Side-chain recognition in a minibinder against a fungal methyltransferase-domain protein

The target is a protein from Pezizomycotina containing a methylated-DNA-[protein]-cysteine S-methyltransferase DNA binding domain: MPEQSDEAAWWFQAVYSAIQQVPHGKVTSYGHIAKLLGYPKRARQVGVCLKHLPSYDASQPDQYSFHDQNVPWQRIINSKGGISARGDNGLAASRQVQRLRDEGVQVTDARGIEEAHVDLGSYGWFPSRLPNDSDDELSDAEIKSEESA

The starting design is a 71-residue helical minibinder: QDYLERFKEIFEAQVDPAKMDLDELFEKIEAKGKAFIEQLAEEQGEPMSEEEKDEMLDDLLVKMHDAWIAQ

Co-folded model of the target and the binder:
């Protein structure tokens, strides 16, 4: 399992890092994160990463590089603007709704937490590339563009 | 409860998870997991909603990741 474990470790870090780039007050989908990372078929695997996101432990602040206080997990919703109530009778969904509202994102939940919805037209963030991919790596296109100017 | 061990055994009898790349592994877990969940639904004699099947599939993916990939 060593090659798979190394790739899986990379995947977790890539997903958390990508989610950190979603702007405050915006949302995107699991599938779009997967697409941005070059693996458009891995929408569910983004969800796996979020289910594994550790809680911040103030007594051990350096225990995890990524945790629920530095990864804005609340900004990830389904492609129809819906907030999933799966896995805990809606407790995680209620926390997600509250975090989004604290950011100024309107969340419609008049029919209950399992019907919680965000207007993707107003709050959606669906870029073609991650912001840090433009800045962190010297791509052939970036190198050629800089040389041309 | 022990459906995780049962799925793992069924999966490993058909394919070797160590011999496929991560994308192929994810795709096979999803495909075989869906078939397995349909089988469990038949065995319990009561229909499962699509929401319940989807939740069980997500649980399988998390647990198989832990069993085959994270360890």
């Amino acid at each position: 399992m060593p090659e798979q474990s190394d790739e899986a470790a990379w995947w977790f870090q890539a997903v958390y890092s990508a989610i950190q780039q979603v702007p405050h007050g915006k949302v995107t989908s699991y599938g779009h994160i997967a697409k941005l990372l070059g693996y458009p078929k891995r929408a569910r695997q983004v969800g796996v990463c979020l289910k594994h996101l550790p809680s911040y432990d103030a007594s051990q602040p350096d225990q995890y590089s990524f945790h629920d206080q530095n990864v804005p997990w609340q900004r990830i919703i389904n492609s129809k603007g819906g907030i999933s109530a799966r896995g805990d009778n809606g407790l995680a969904a209620s926390r997600q709704v509250q975090r989004l509202r604290d950011e100024g994102v309107q969340v419609t939940d008049a029919r209950g937490i399992e019907e919680a919805h965000v207007d993707l037209g107003s709050y959606g963030w669906f870029p073609s590339r991650l912001p840090n991919d433009s800045d962190d790596e010297l791509s052939d296109a970036e190198i050629k563009s800089e040389e041309s100017a | 409860q022990d459906y995780l061990e049962r799925f793992k055994e069924i999966f490993e009898a058909q394919v070797d998870p160590a011999k496929m790349d991560l994308d192929e592994l994810f795709e096979k877990i999803e495909a075989k997991g869906k078939a397995f969940i349909e089988q469990l639904a038949e065995e319990q004699g009561e229909p499962m909603s699509e929401e319940e099947k989807d939740e069980m599939l997500d649980d399988l993916l998390v647990k198989m990741h832990d069993a085959w990939i994270a360890q």

The site combines a basic patch (target K41, R42, R44 and K51), nonpolar surface (target A8, F12 and V48) and a polar edge (target Q4, S5 and H52). The binder meets it mainly with its second and third helices. All structures and effects on binding described here are computed, and none has been tested by experiment.

The F26L, E27F, E30K variant is predicted to be a weaker binder than the starting design. Originally, binder F26 rests against target R42 and Q45, while binder E27 and E30 form salt bridges with target K41 and R44. The variant has no reliable pose, plausibly because it gives up both acids and brings a lysine toward an arginine.

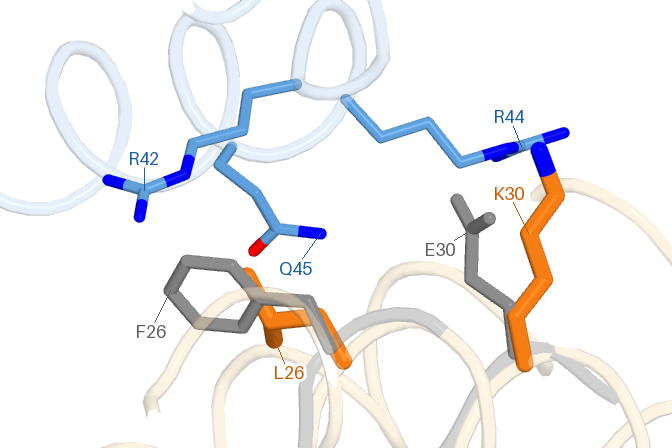
Binder swaps F26L and E30K are overlaid on the earlier pose near target R42, R44 and Q45, with old side chains gray, new ones orange and target residues blue. The close-ups each come from a single predicted structure, whose polar contacts are dashed; the text counts only contacts that most of the models share.

Swapping in L25I, L61D and Q71D disfavors binding in the model. Binder L25 and Q71 only graze the target, whereas L61 lies against target R44. An aspartate there might seem a natural partner, but no dependable complex emerges. Its charge may be costly where leucine offered nonpolar contact.

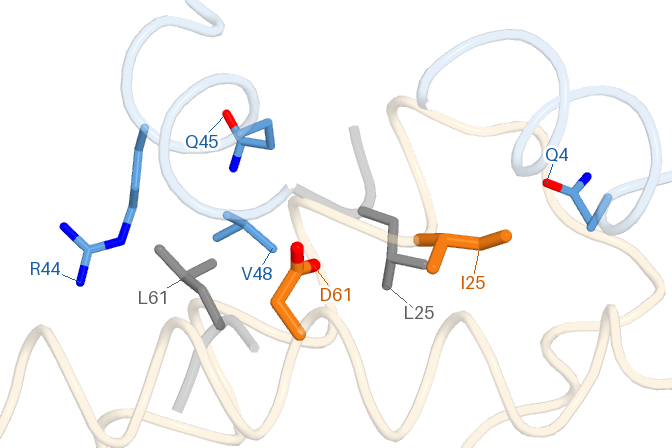
Binder swaps L61D and L25I are shown with target Q4, R44, Q45 and V48.

With L22I, F26D and I69V, the prediction is reduced binding, and the binder's placement becomes uncertain. Binder L22 had contacted target E7 and A8, and I69's hydrogen bond to target S5 uses backbone, which valine also has. The likeliest liability is F26D, which trades a broad ring for a small charged group.

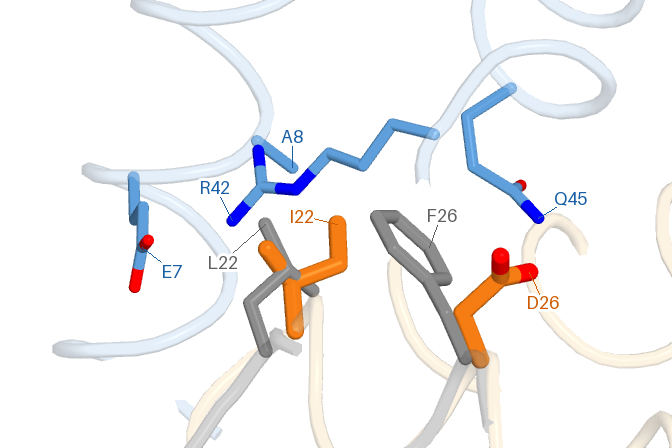
Binder swaps L22I and F26D are overlaid on the earlier pose beside target E7, A8, R42 and Q45.

For the M20V, E27M, D58E variant, we would expect weaker binding than the running best's. Binder M20 had made a backbone hydrogen bond to target Q4. E27M removes the acid paired with target K41, and D58E lengthens one paired with target R44. Without a trustworthy pose, these effects cannot be separated.

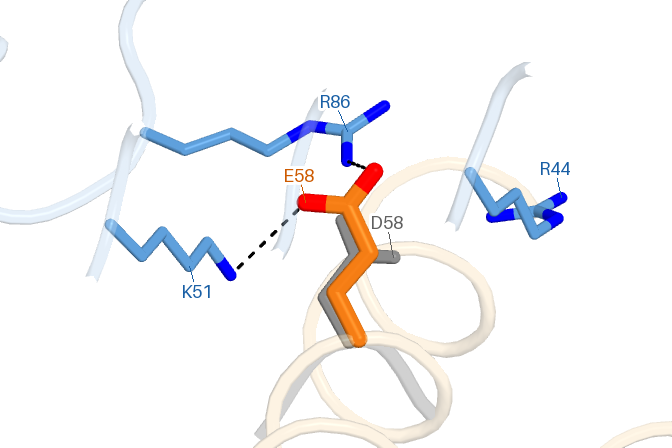
Binder swap D58E is shown with target R44, K51 and R86.

The D54Q, L57E, D66T variant is modeled as a weaker binder, with no settled position. In the running best, binder D54 pairs with target R44, L57 leans on that arginine, and D66 hydrogen-bonds to target H52. Moving an acid from 54 to 57 may sacrifice both a salt bridge and a nonpolar support.

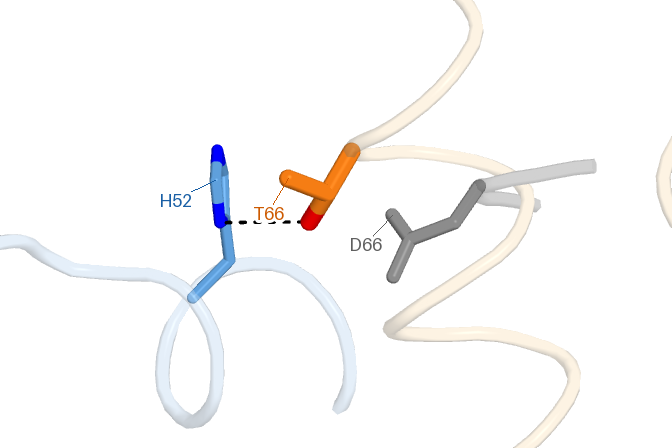
Binder swap D66T is shown with target H52.

Together, D23E, L25E and F26H are predicted to disfavor binding. Binder D23 had touched target Y39 and paired with target R42. Glutamate keeps that charge at a different reach, while the other swaps make hydrophobic positions polar. That could weaken both the helix's packing and the interface, though the pose is too uncertain to tell.

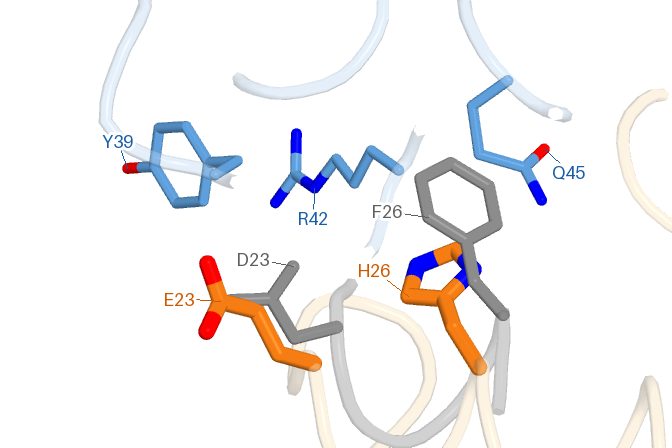
Binder swaps D23E and F26H are overlaid on the earlier pose near target Y39, R42 and Q45.

For L22F, L61A and V62S, the prediction is greatly enhanced binding, and this variant becomes the running best. Where binder L22 met target E7 and A8, the phenylalanine reaches E7, W11, R42 and Q45. A flat ring suits both tryptophan and arginine as neighbors. Binder A61 still touches target R44, and S62 keeps target K51 but leaves V48. Binder F26 shifts from target R42 to R44 and V48, perhaps using room freed by the smaller residues. The salt bridge from binder E27 to target K41 disappears, so it seems dispensable. The gain belongs to the swaps as a set.

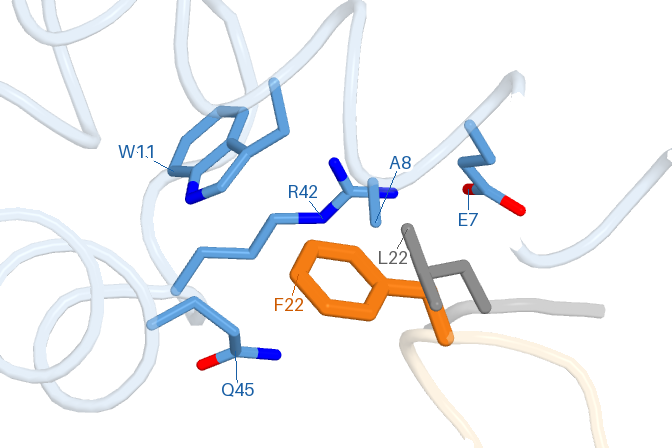
Binder swap L22F is shown with target E7, A8, W11, R42 and Q45.

For the L57A, D59Q, D66Y variant, we would expect far weaker binding than the running best's. The swaps trim binder L57 beside target R44, neutralize the acid paired with target K51, and put a bulky ring at the hydrogen bond to target H52. Any of these could explain why no convincing pose remains.

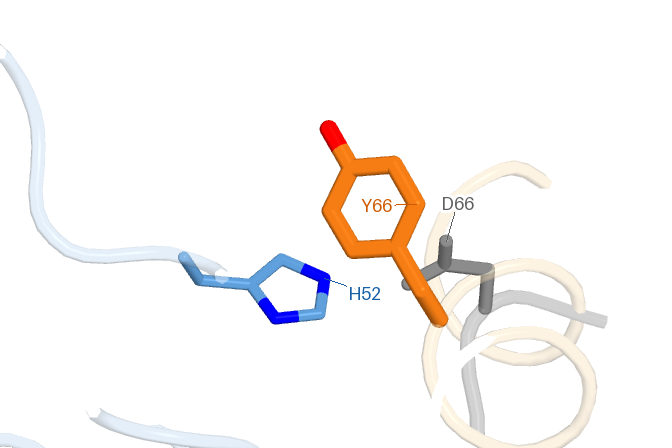
Binder swap D66Y is overlaid on the earlier pose beside target H52.

The F26L, E55N, A61G variant is predicted to be a much weaker binder and has no reliable placement. Binder F26 had spanned target R44, Q45 and V48, while E55 hydrogen-bonded to target S84 and the backbone of A85. Leucine and asparagine may fall short of those partners. Glycine removes the methyl group touching target R44 and tends to loosen helices.

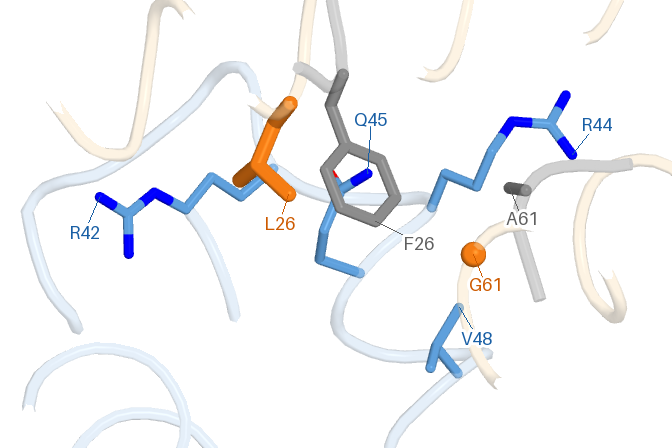
Binder swaps F26L and A61G are shown with target R42, R44, Q45 and V48.

Introducing F22K, D54Y and L57D strongly disfavors binding in the model, leaving the complex ill defined. Lysine replaces the binder's ring with a positive charge near target R42, a probable repulsion. Target R44 also loses its acidic partner at binder 54 and its leucine neighbor at 57, and the new aspartate does not rescue the variant.

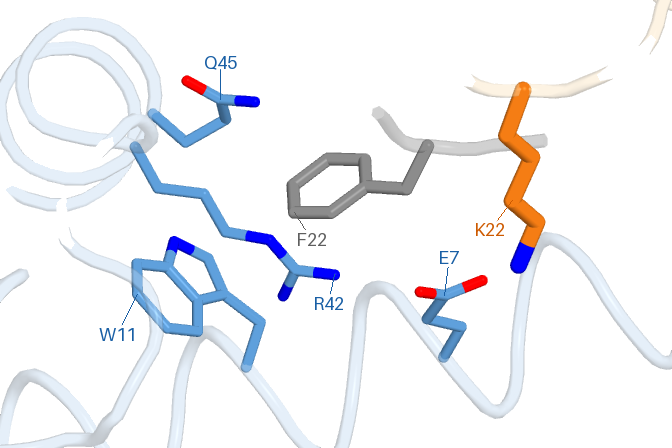
Binder swap F22K is overlaid on the earlier pose among target E7, W11, R42 and Q45.

With P17L, H65V and I69A, the prediction is enhanced binding, and the swaps are carried forward. Binder L17 makes a backbone hydrogen bond to target Q4 as A18 loses one. Unlike proline, leucine has a backbone NH available. Binder V65 retains histidine's contacts with target F12 and V48, and its wholly nonpolar side chain probably suits them better. Binder A69, like isoleucine, only brushes the target. Elsewhere, binder E55 gains a salt bridge to target K51 and contact with R86, while losing its bond to A85.

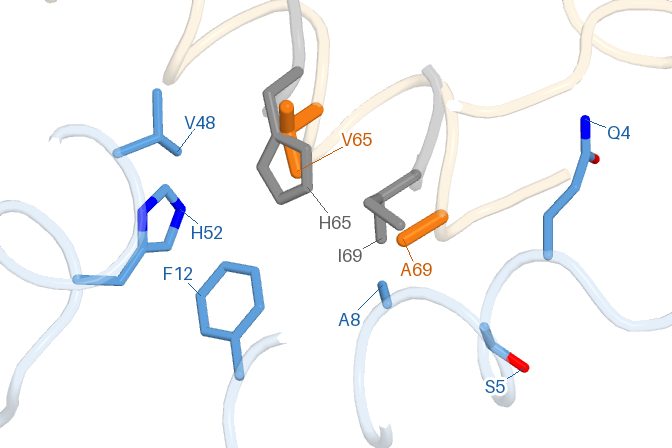
Binder swaps H65V and I69A are shown with target Q4, S5, A8, F12, V48 and H52.

For the F22A, E55V, L57M variant, we would expect far weaker binding, and the model cannot place it with confidence. Alanine is too short to cover target W11, R42 and Q45 as binder F22 does. Valine can make neither E55's salt bridge to target K51 nor its hydrogen bond to S84. These losses probably matter more than the milder change to methionine beside target R44.

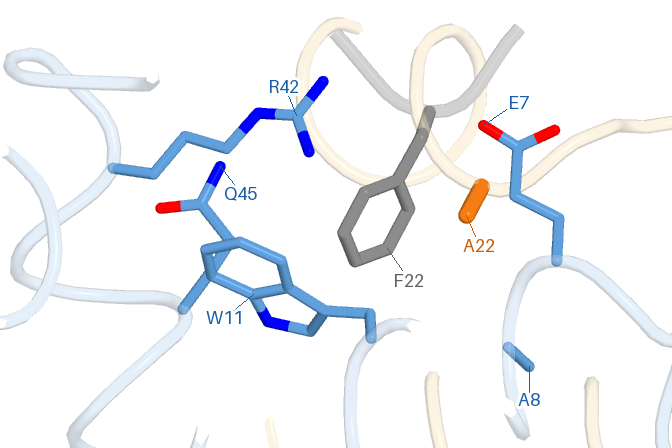
Binder swap F22A is shown with target E7, A8, W11, R42 and Q45.

The L17Q, F22Y, E30D variant is predicted to be a much weaker binder than the running best. Binder Q17 keeps the backbone hydrogen bond to target Q4. Binder Y22 retains target W11 and Q45 and gains contact and a backbone hydrogen bond with E7, but loses R42. Binder D30, a methylene shorter than glutamate, scarcely reaches target R44 and forms no salt bridge. Binder S62 also loses a hydrogen bond to target H52. Even conservative swaps appear able to upset the fit around the arginines.

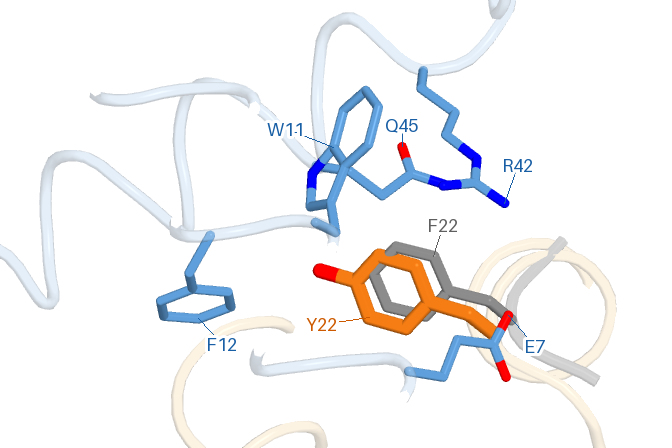
Binder swap F22Y is shown with target E7, W11, F12, R42 and Q45.

Combining K19L, F22V and E30D sharply disfavors binding in the model, and no clear pose results. Binder K19 had only skimmed target M1. The likelier causes are valine's small surface in place of the ring against target W11, and the shortened acid again facing target R44.

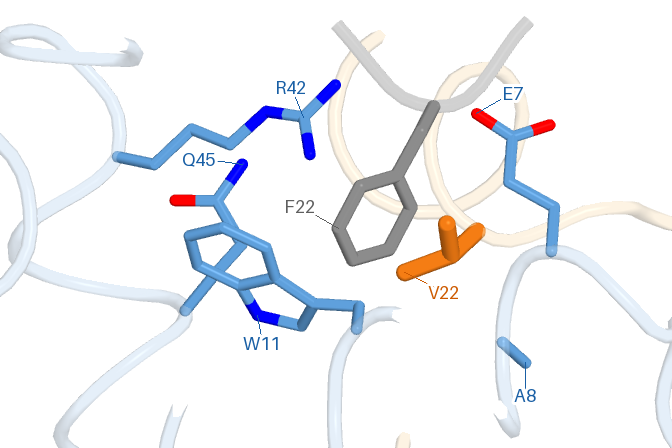
Binder swap F22V is shown with target E7, A8, W11, R42 and Q45.

For K8S, D21T and D66P, the prediction is enhanced binding, making this the running best. Binder positions 8 and 21 have no lasting target contact before or after. Binder P66 gives up aspartate's hydrogen bond to target H52 but still rests against it. Binder S62 now bonds to that histidine through backbone, and W68 and A69 gain backbone hydrogen bonds to target Q4 and S5, while binder M20 loses its bond to Q4. Proline usually disrupts helices, but so near the end it may reposition the last turn usefully. Indirect effects from the other swaps remain possible.

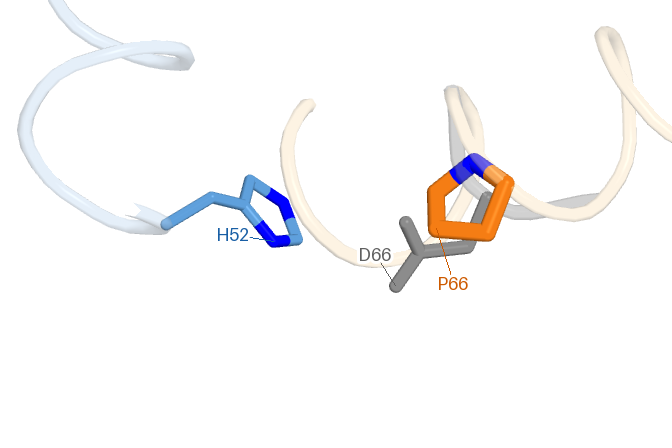
Binder swap D66P is shown with target H52.

For the D23E, D58Y, A69H variant, we would expect far weaker binding than the running best's. D23E lengthens the acid paired with target R42, and D58Y replaces the acid between target R44 and K51 with a large neutral ring. Histidine may also crowd the backbone pairing of binder 69 with target S5. The uncertain pose leaves the cause open.

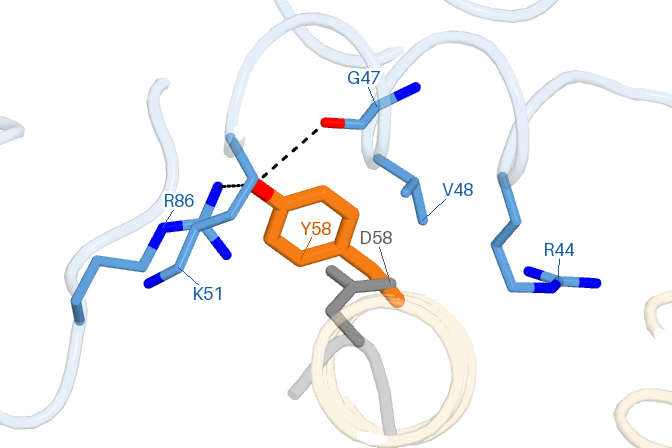
Binder swap D58Y is shown with target R44, G47, V48, K51 and R86.

The best design overall carries K8S, P17L, D21T, L22F, L61A, V62S, H65V, D66P and I69A. Its modeled interface is well defined, and it is predicted to bind far better than the start: QDYLERFSEIFEAQVDLAKMTFDELFEKIEAKGKAFIEQLAEEQGEPMSEEEKDEMLDDLASKMVPAWAAQ

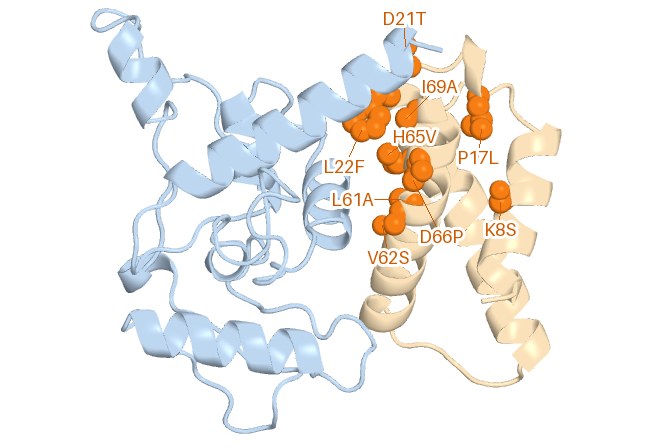
The final complex shows the target in pale blue, the binder in pale orange and side chains that differ from the start as orange spheres.

The predictions favor a binder with nonpolar contacts at its center and acids facing the target's basic residues. Phenylalanine at binder 22 covers target W11, R42 and Q45, and another at 26 covers target R44, Q45 and V48. Binder V65 meets target F12 and V48, and L57 supports target R44. Binder D23 pairs with target R42, binder E30, D54 and D58 with target R44, and binder E55 and D59 with target K51. Compact residues are favored at binder 61, 62 and 69, along with proline at 66 against target H52 and a final turn free to make backbone hydrogen bonds to the target's N-terminal residues.

The predictions argue against replacing either phenylalanine with smaller or more polar residues, removing or resizing the paired acids, adding positive charge near the arginines, and placing acids at binder 26, 57 or 61. Because every variant combines several swaps, these preferences are inferred from groups of changes and are not established for any single position.